# Reshaping a minibinder for a COQ10 START domain protein

The target is the coenzyme Q-binding protein COQ10 START domain-containing protein.

Target sequence: MHRISKSAIVPYTPQQMFELVNNIDDYSQFLNWCDSSSILNESGNQITASVQINKSGFKQTFTTINTLTPFQSIEMKLLDGPFDELSGEWRFESLGENAAKVHLELEFSFKSMLLDMTISPVFKSIANSQLDAFVDRAKIVYG

Starting binder sequence: DKFRRRMRRLARKMLKLLKESEKAYKRYVKDAIKKVEDAGDDPDNKAIVKLLKAFKAEKNLSDPKMSASVLLAYYSQ

Predicted starting complex, target first:
């Protein structure tokens, strides 16, 4: 089981950061590991999303169900992919009128030890850089 | 804007200390919280204290550097 826990403080609101992360169709525009991304289904507070990863020879498609609590959190759970388990949560904490603390927590494991030894470093690299990528994107989008 | 200048100076100082010494950074944040709390309860001071407390709670130096860099860029515009 691998765990990633990161946070950042940004001069943007929880709503701004939530909307940026939840704009899944936009991922291939700025995430260098993302070949394509799409929303497969939306129902109530849940989104089913498909993401194609292509980085360092690792090419995989995975599907998650994301449970939204608007402007507060996005919980992600695996529906399909090379993982034995994948779950995560984005949390957006207000720090006043124009600031937020953004948290990313991820937990994952692969279906076999061989996959874990070969693919885990690439996915850890992606996971560890994920928050930074969205913070950089926020500067581009929001100024 | 007085608030923007305060934030820019704060972000620049935190970023400099994070590059030089984790110990100095942590002392600066702790001292700055106390200094701003002692200066009064106006909305600017409350916002700065809340922000500094969030920096104090961050567990990883790379996260504080990124946060300080984004704040500096934002308040330098």
């Amino acid at each position: 089981m691998h765990r990633i826990s990161k946070s950042a403080i940004v001069p943007y609101t929880p709503q701004q950061m939530f909307e940026l992360v939840n704009n899944i169709d936009d991922y291939s525009q700025f995430l260098n590991w993302c070949d394509s991304s799409s929303i497969l289904n939306e129902s109530g507070n849940q989104i089913t999303a498909s993401v194609q990863i292509n980085k360092s020879g690792f090419k995989q498609t995975f599907t998650t169900i994301n449970t939204l609590t608007p402007f507060q959190s996005i919980e992600m759970k695996l529906l399909d992919g090379p993982f034995d388990e994948l779950s995560g949560e984005w949390r957006f904490e207000s720090l006043g009128e124009n600031a937020a603390k953004v948290h990313l927590e991820l937990e994952f494991s692969f279906k076999s030890m061989l996959l874990d030894m070969t693919i885990s470093p690439v996915f850890k690299s992606i996971a560890n850089s994920q928050l930074d990528a969205f913070v950089d994107r926020a500067k581009i989008v929001y100024g | 804007d007085k608030f923007r200048r305060r934030m820019r100076r704060l972000a620049r100082k935190m970023l400099k200390l994070l590059k030089e010494s984790e110990k100095a950074y942590k002392r600066y944040v702790k001292d700055a919280i106390k200094k701003v709390e002692d200066a009064g309860d106006d909305p600017d001071n409350k916002a700065i204290v809340k922000l500094l407390k969030a920096f104090k709670a961050e567990k990883n130096l790379s996260d504080p550097k990124m946060s300080a860099s984004v704040l500096l860029a934002y308040y330098s515009q």

Every structure and outcome here comes from computation, with no binding measurements behind it.

## Mutant 1: Lys50Val, Asp63Trp and Leu71Lys

Together, Lys50Val, Asp63Trp and Leu71Lys are predicted to weaken binding sharply. In the starting binder, Lys50 on helix 3 rests against the target's Leu95. On helix 4, Asp63 hydrogen bonds to the backbone of target Ser7, and Leu71 leans on target Pro11.

The mutant has no reliable placement on the target. Valine may be too short, tryptophan too bulky, or lysine too polar for a nonpolar contact, but the effects cannot be separated. The starting design stays.

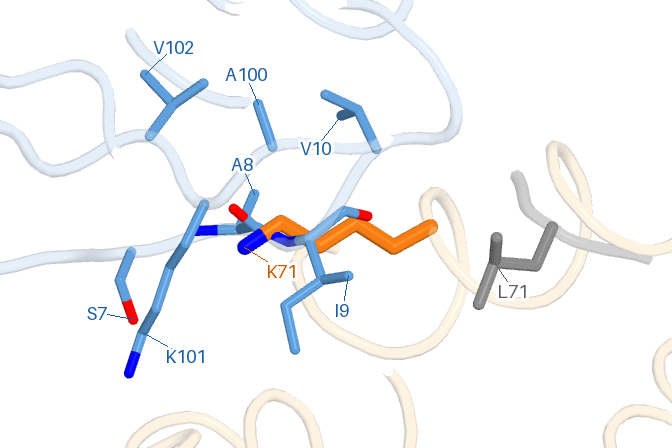
Leu71Lys laid onto the earlier pose near target Ser7 to Val10 and Ala100 to Val102, with the old side chain gray, the new one orange and target residues blue. The close-ups each come from a single predicted structure, whose polar contacts are dashed; the description keeps to bonds found in a majority of the models.

## Mutant 2: Ala47Arg

With Ala47Arg, computed binding goes up. The alanine on the binder's helix 3 made no lasting contact, whereas arginine lies against Glu97 in a target loop and forms a salt bridge with it. Its length and positive charge probably explain the gain.

Other contacts adjust too: binder Leu51 moves from target Ile9 to Leu95, and binder Glu58 gains a hydrogen bond to target Ser7. This becomes the best design so far.

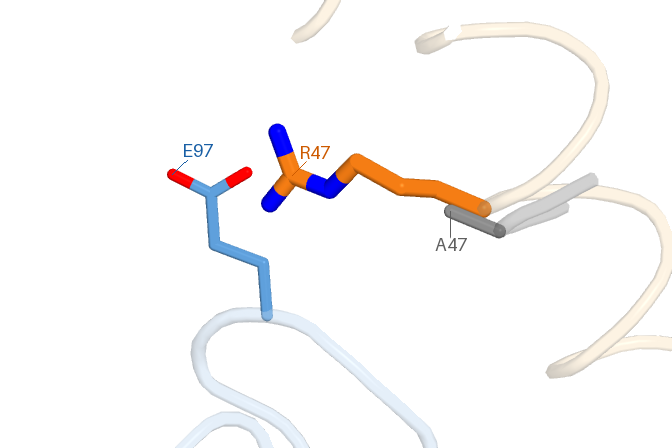
Ala47Arg beside the target's Glu97.

## Mutant 3: Arg47His and Ser67Thr

The modelled interaction gets much weaker with Arg47His and Ser67Thr. Arg47 had paired with target Glu97, while Ser67 on helix 4 sat against target Ile9 and hydrogen bonded to its backbone.

The binder now docks differently, with His47 grazing target Met117 and Thr67 meeting Leu114 and Thr118. Histidine is shorter than arginine and mostly uncharged, and threonine's extra methyl could crowd a close backbone contact. Either might unsettle the old arrangement, and neither is kept.

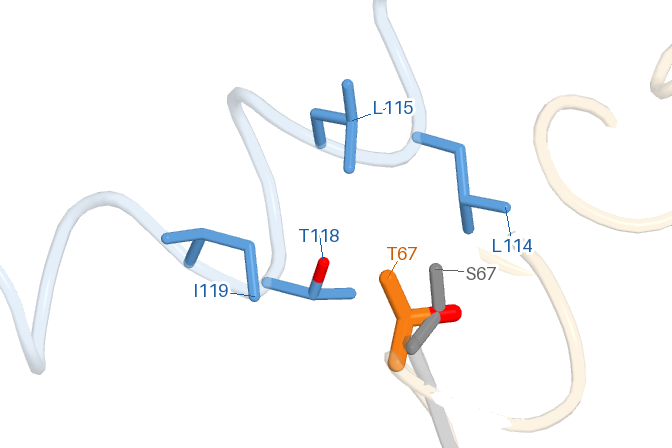
Ser67Thr, with the old binder laid onto the new pose, near target Leu114, Leu115, Thr118 and Ile119.

## Mutant 4: Leu71Met

Leu71Met leaves computed binding essentially unchanged. Leucine on helix 4 touched target Pro11, and the more flexible methionine reaches Ile9 and Val10 as well. Meanwhile, binder Asp63 loses its contact with target Lys6.

The position seems to accept either nonpolar side chain, and touching more residues brings no clear benefit. Leu71 stays.

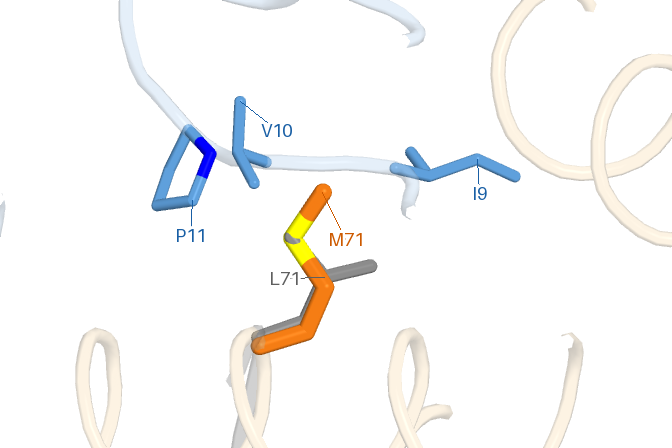
Leu71Met alongside target Ile9, Val10 and Pro11.

## Mutant 5: Phe55Glu

Phe55Glu is predicted to weaken binding severely. The phenylalanine on helix 3 lay against Ile9 on a target strand, and with glutamate the model finds no dependable docking arrangement.

This single replacement puts a charge where an aromatic ring covered a nonpolar side chain. Isoleucine offers a carboxylate nothing in return for shedding water, which is a likely reason for the loss. Phe55 is retained.

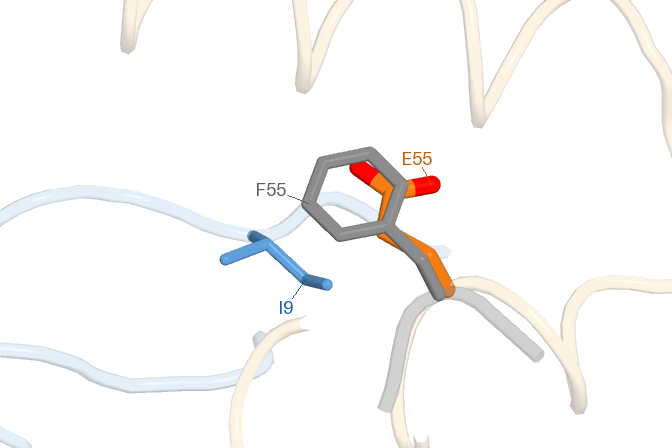
Phe55Glu next to the target's Ile9.

## Mutant 6: Ala57Tyr and Tyr74Leu

Computed binding falls steeply with Ala57Tyr and Tyr74Leu. Ala57 on helix 3 only brushed target Lys101, while Tyr74 on helix 4 nestled against the target's loop residues Pro11, Tyr12 and Gly143.

No trustworthy pose emerges. A tyrosine may not fit at 57, and leucine at 74 lacks the flat ring that suits proline and aromatic neighbors. Both replacements are dropped, their separate effects unknown.

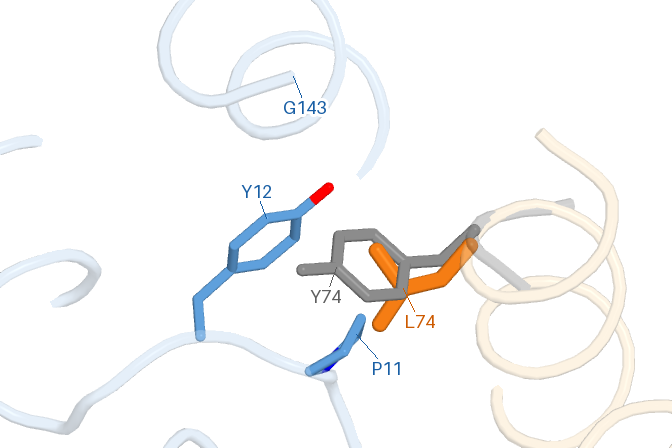
Tyr74Leu laid onto the earlier pose beside target Pro11, Tyr12 and Gly143.

## Mutant 7: Arg47Tyr, Met66Phe and Ser67Ala

Combining Arg47Tyr, Met66Phe and Ser67Ala makes the modelled interaction weaker. Previously, Met66 on helix 4 touched target Ala8, Leu131 and Asp132, and Arg47 and Ser67 made their polar links to target Glu97 and Ile9.

The binder relocates. Tyr47 meets target Met117, Phe66 lies among target Phe58, Pro82, Leu115 and Ile119, and Ala67 touches target Leu114 and Thr118. These largely nonpolar contacts apparently fall short of the ones given up, which included a salt bridge and a backbone hydrogen bond. The mutant is set aside.

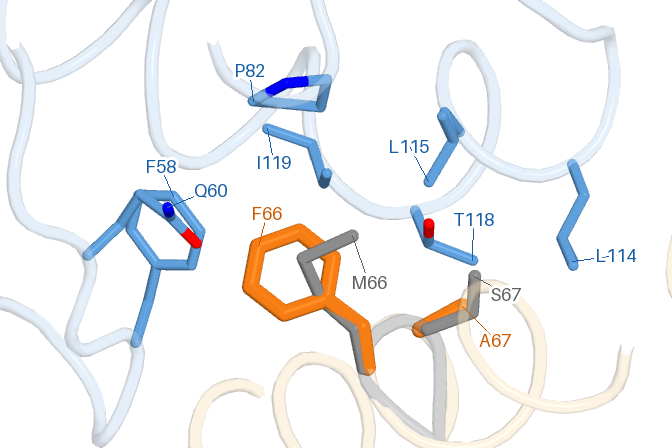
Met66Phe and Ser67Ala, with the old binder laid onto the new pose, near target Phe58, Pro82, Leu114, Leu115, Thr118 and Ile119.

## Mutant 8: Lys13Glu, Asp63Asn and Met66Phe

Lys13Glu, Asp63Asn and Met66Phe are together predicted to strengthen binding. Position 13 on helix 1 makes no lasting target contact before or after. Asn63 keeps a hydrogen bond to target Ser7, though it gives up aspartate's contacts with that residue's backbone and with Lys6. Phe66 still touches target Ala8 and Asp132, and trades Leu131 for Val135.

Binder Glu58 gains a salt bridge with target Lys101 while leaving Ile9, and binder Val70 leaves target Pro11. The ring may fit well between the target's strand and helix, and the new salt bridge may help, but no single replacement can take the credit. All three enter the best design so far.

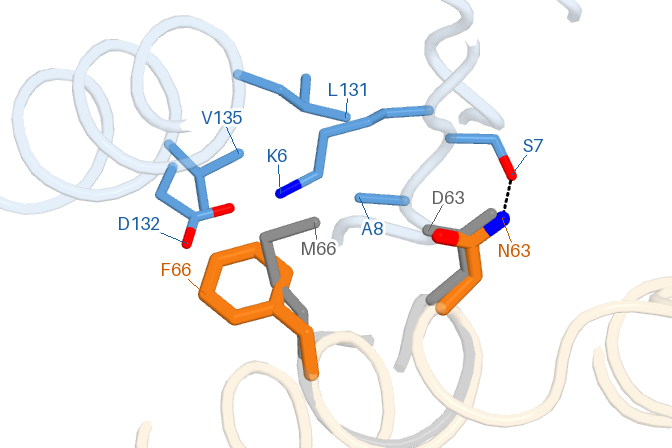
Met66Phe and Asp63Asn with target Lys6, Ser7, Ala8, Leu131, Asp132 and Val135.

## Mutant 9: Lys50Arg, Glu58Asp and Phe66Gln

With Lys50Arg, Glu58Asp and Phe66Gln, computed binding goes down. Arg50 touches target Leu95 as lysine did. In the binder's loop, Asp58 keeps the hydrogen bond to target Ser7 but loses the Lys101 salt bridge, plausibly because it is shorter. Gln66 leaves target Ala8, stays against Asp132 and Val135, and hydrogen bonds to Asp136 and the Asp132 backbone.

Binder Val70 shifts from target Val135 to Pro11 and Tyr12, binder Leu51 leaves target Leu95, and binder Asn63 loses its hydrogen bond to target Ser7. The new hydrogen bonds seem not to repay these losses, so nothing carries forward.

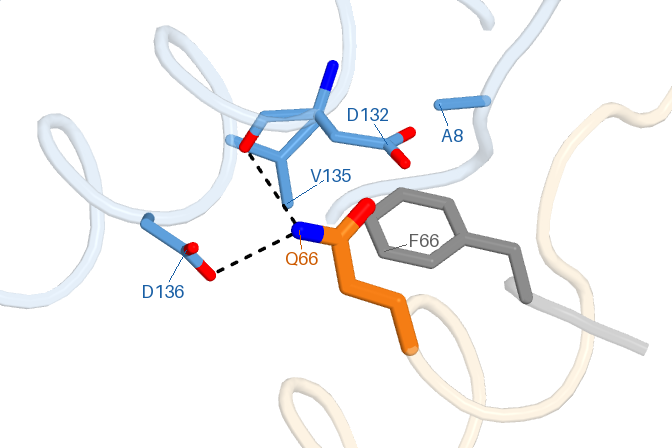
Phe66Gln among target Ala8, Asp132, Val135 and Asp136.

## Mutant 10: Arg47Lys and Leu51Phe

Arg47Lys and Leu51Phe make the modelled interaction far weaker. The binder changes pose: Lys47 finds no steady partner in place of target Glu97, and position 51 on helix 3 swaps target Leu95 for Met117 and Thr118.

Lysine preserves the charge, so either arginine's shape matters or the bulkier ring at 51 disrupts the fit, and possibly both. Arg47 and Leu51 remain.

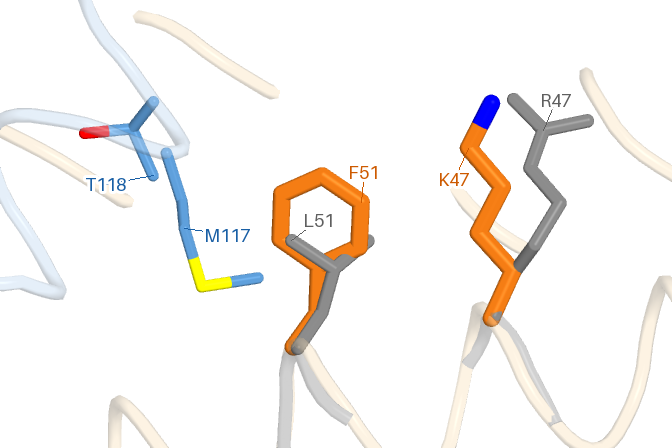
Leu51Phe and Arg47Lys, with the old binder laid onto the new pose, near target Met117 and Thr118.

## Mutant 11: Asp42Ser

Computed binding holds about level with Asp42Ser. This binder loop position has no persistent target contact with either side chain, so its charge appears to matter little. The replacement is not adopted.

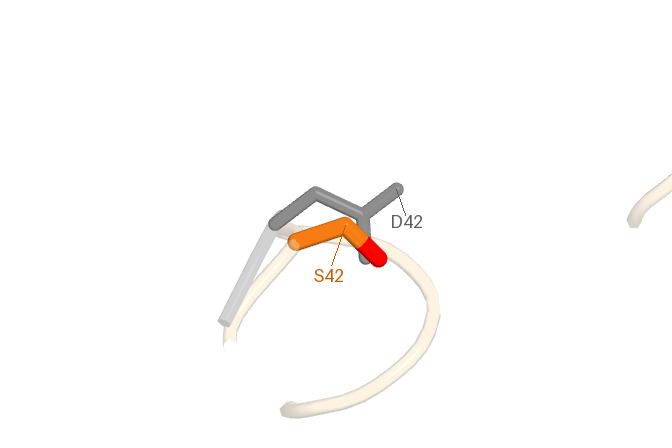
Asp42Ser, with no target residue close enough to draw.

## Mutant 12: Arg47Glu and Tyr74Arg

The pair Arg47Glu and Tyr74Arg is predicted to weaken binding greatly. Arg47's salt bridge to target Glu97 and Tyr74's contacts with target Pro11 and Tyr12 vanish, and the binder adopts another pose in which neither new residue steadily engages the target.

In the old arrangement, Glu47 would face a like charge and Arg74 would bring a charge to a pair of rings. Both are plausible penalties, and the mutant is discarded.

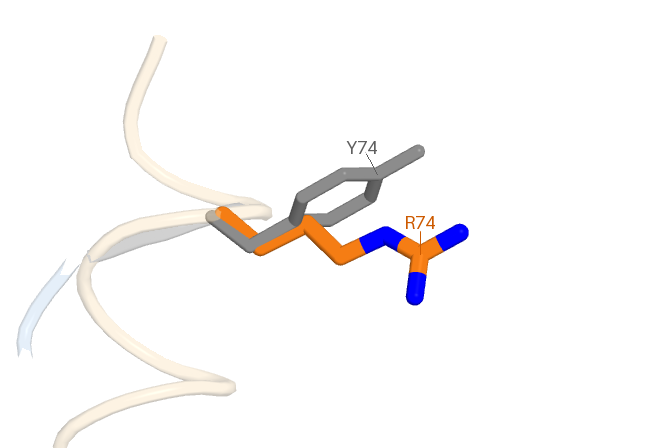
Tyr74Arg, with the old binder laid onto the new pose and no target residue close enough to draw.

## Mutant 13: Arg47Asn, Phe66Glu and Tyr74Met

After Arg47Asn, Phe66Glu and Tyr74Met, computed binding drops a long way. The binder can no longer be placed with confidence.

Asparagine cannot form the salt bridge to target Glu97, glutamate would put an acid beside target Asp132, and methionine removes the ring that met target Pro11 and Tyr12. Any of these could contribute. The best design so far stands.

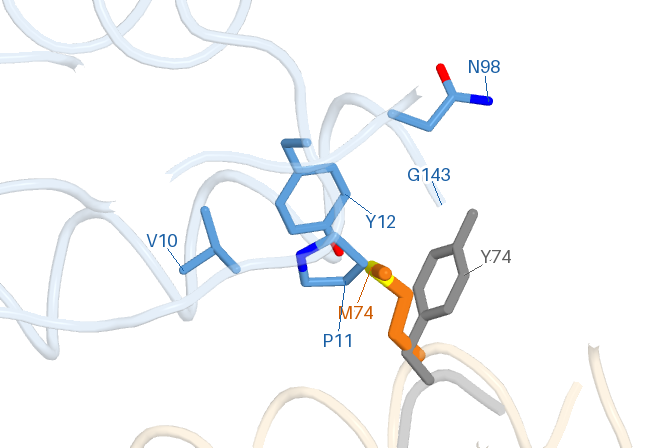
Tyr74Met laid onto the earlier pose near target Val10, Pro11, Tyr12, Asn98 and Gly143.

## Mutant 14: Ala32Ser

Ala32Ser makes no appreciable difference to the modelled interaction. Neither residue at this helix 2 position keeps contact with the target, so the added hydroxyl presumably has nothing there to engage. Ala32 stays.

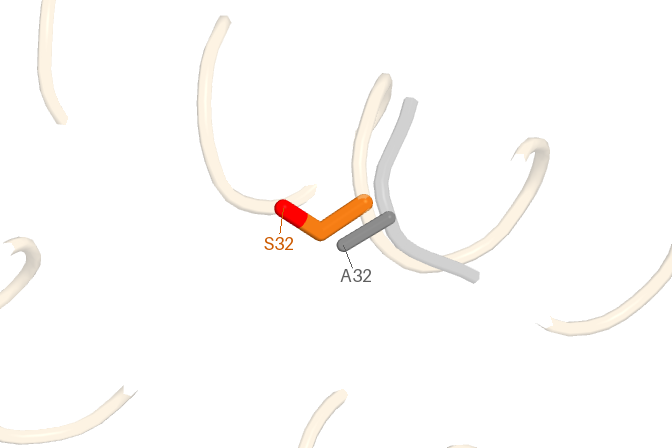
Ala32Ser, with no target residue near enough to show.

## Mutant 15: Pro64Ala and Ala73Ser

The modelled interaction gets stronger with Pro64Ala and Ala73Ser, both on helix 4. Position 64 has no lasting target contact in either form, and position 73 just skims target Lys139 before and after.

The contacts do not explain this gain. A subtle change in the helix is possible, but remains a guess. Both replacements join the best design so far.

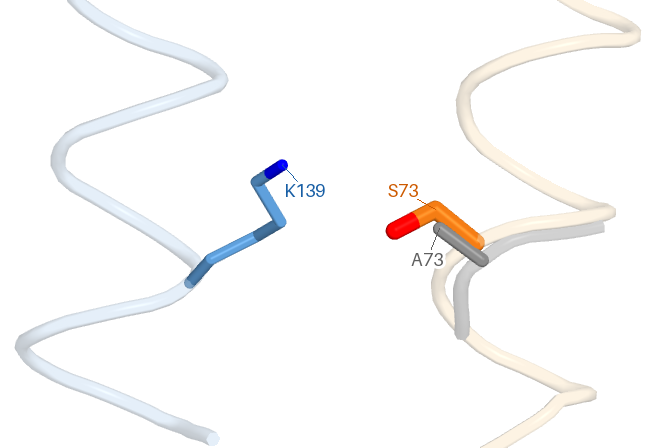
Ala73Ser near the target's Lys139.

## Mutant 16: Arg47Phe, Phe66Leu and Ser67Ala

Arg47Phe, Phe66Leu and Ser67Ala bring a large fall in computed binding. These positions abandon target Glu97, the patch of Ala8, Asp132 and Val135, and Ile9, respectively.

In the new pose, Phe47 grazes target Met117, Leu66 meets target Phe58 and Ile119, and Ala67 touches target Leu114 and Thr118. As in mutant 7, removing both the salt bridge and the serine hydroxyl may leave too little to specify the original site. None of the three is kept.

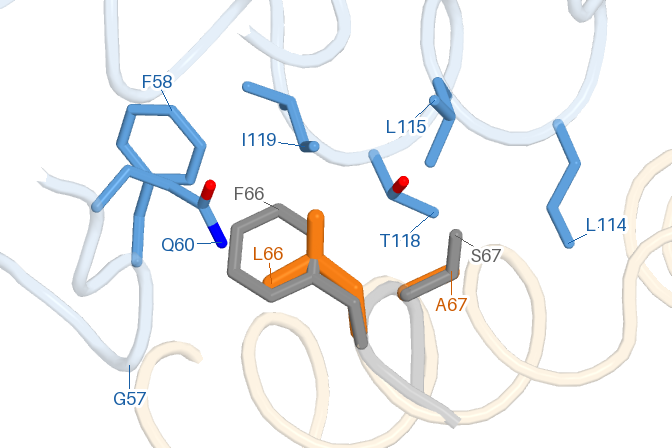
Phe66Leu and Ser67Ala, with the old binder laid onto the new pose, near target Phe58, Leu114, Thr118 and Ile119.

## Mutant 17: Asn63Ile, Phe66Glu and Tyr74Leu

Asn63Ile, Phe66Glu and Tyr74Leu are predicted to weaken binding drastically. Helix 4 loses its hydrogen bond to target Ser7 and its ring contacts around target Ala8 and Pro11.

The binder settles elsewhere. Ile63 touches target Ser112 and Leu115, Glu66 hydrogen bonds to the backbone of target Lys59, and Leu74 only brushes target Ser56, Thr118 and Val122. Changing so much of one helix face probably destroys its match to the original site, and the mutant is dropped.

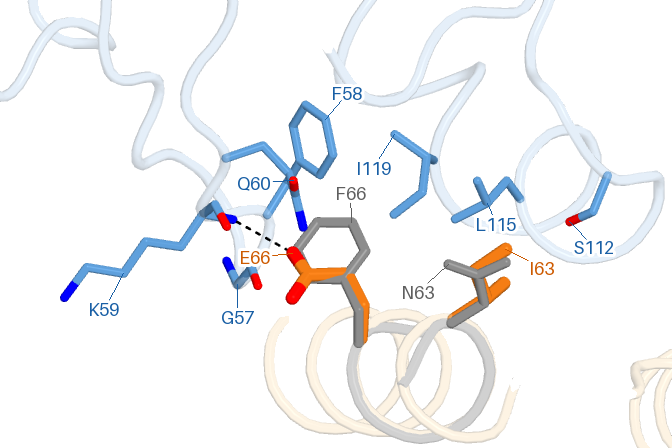
Phe66Glu and Asn63Ile, with the old binder laid onto the new pose, near target Phe58, Lys59, Ser112 and Leu115.

## The best design and what the target wants

Mutant 15 is the best overall, carrying Lys13Glu, Ala47Arg, Asp63Asn, Pro64Ala, Met66Phe and Ala73Ser. Its interface is modelled with confidence, and its predicted binding is far stronger than the starting design's.

Final binder sequence: DKFRRRMRRLAREMLKLLKESEKAYKRYVKDAIKKVEDAGDDPDNKRIVKLLKAFKAEKNLSNAKFSASVLLSYYSQ

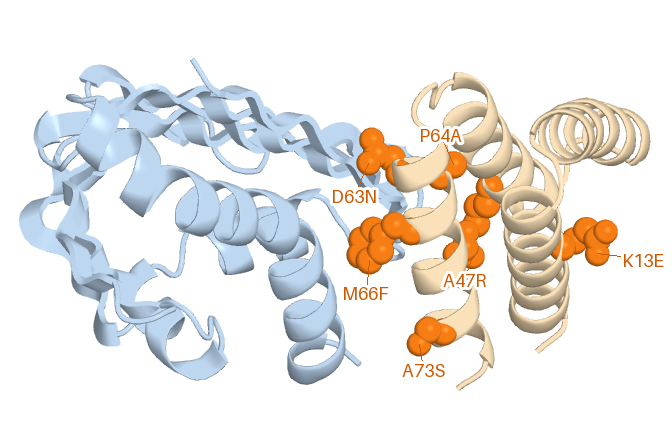
The final complex, with the target pale blue, the binder pale orange and side chains that differ from the start as orange spheres.

The predictions favor a binder whose helices 3 and 4 cover the target's Ser7 to Tyr12 stretch and nearby Leu95 with mostly nonpolar side chains. Binder Phe55 and Ala54 meet target Ile9, while Lys50, Leu51 and Ala54 meet Leu95. Binder Phe66 sits against target Ala8, Asp132 and Val135, with Val70 also touching Val135. Leucine or methionine serves at 71 beside target Pro11. Tyrosine looks preferable at 74, although it was never replaced alone.

Polar contacts appear to hold that surface in register. The favored set is arginine at 47 for target Glu97, glutamate at 58 for Lys101 and Ser7, a small hydrogen bonding residue at 63 for Ser7, and serine at 67 for the Ile9 backbone. Only Arg47's benefit was isolated.

The predictions argue most directly against an acid at 55. Combined replacements also suggest avoiding glutamate or glutamine at 66, bulky nonpolar residues at 63, and the loss of Arg47, Ser67 or Tyr74. They give no support to trading this site for the patch around target Leu114 to Ile119, since every mutant that moved there had weaker computed binding.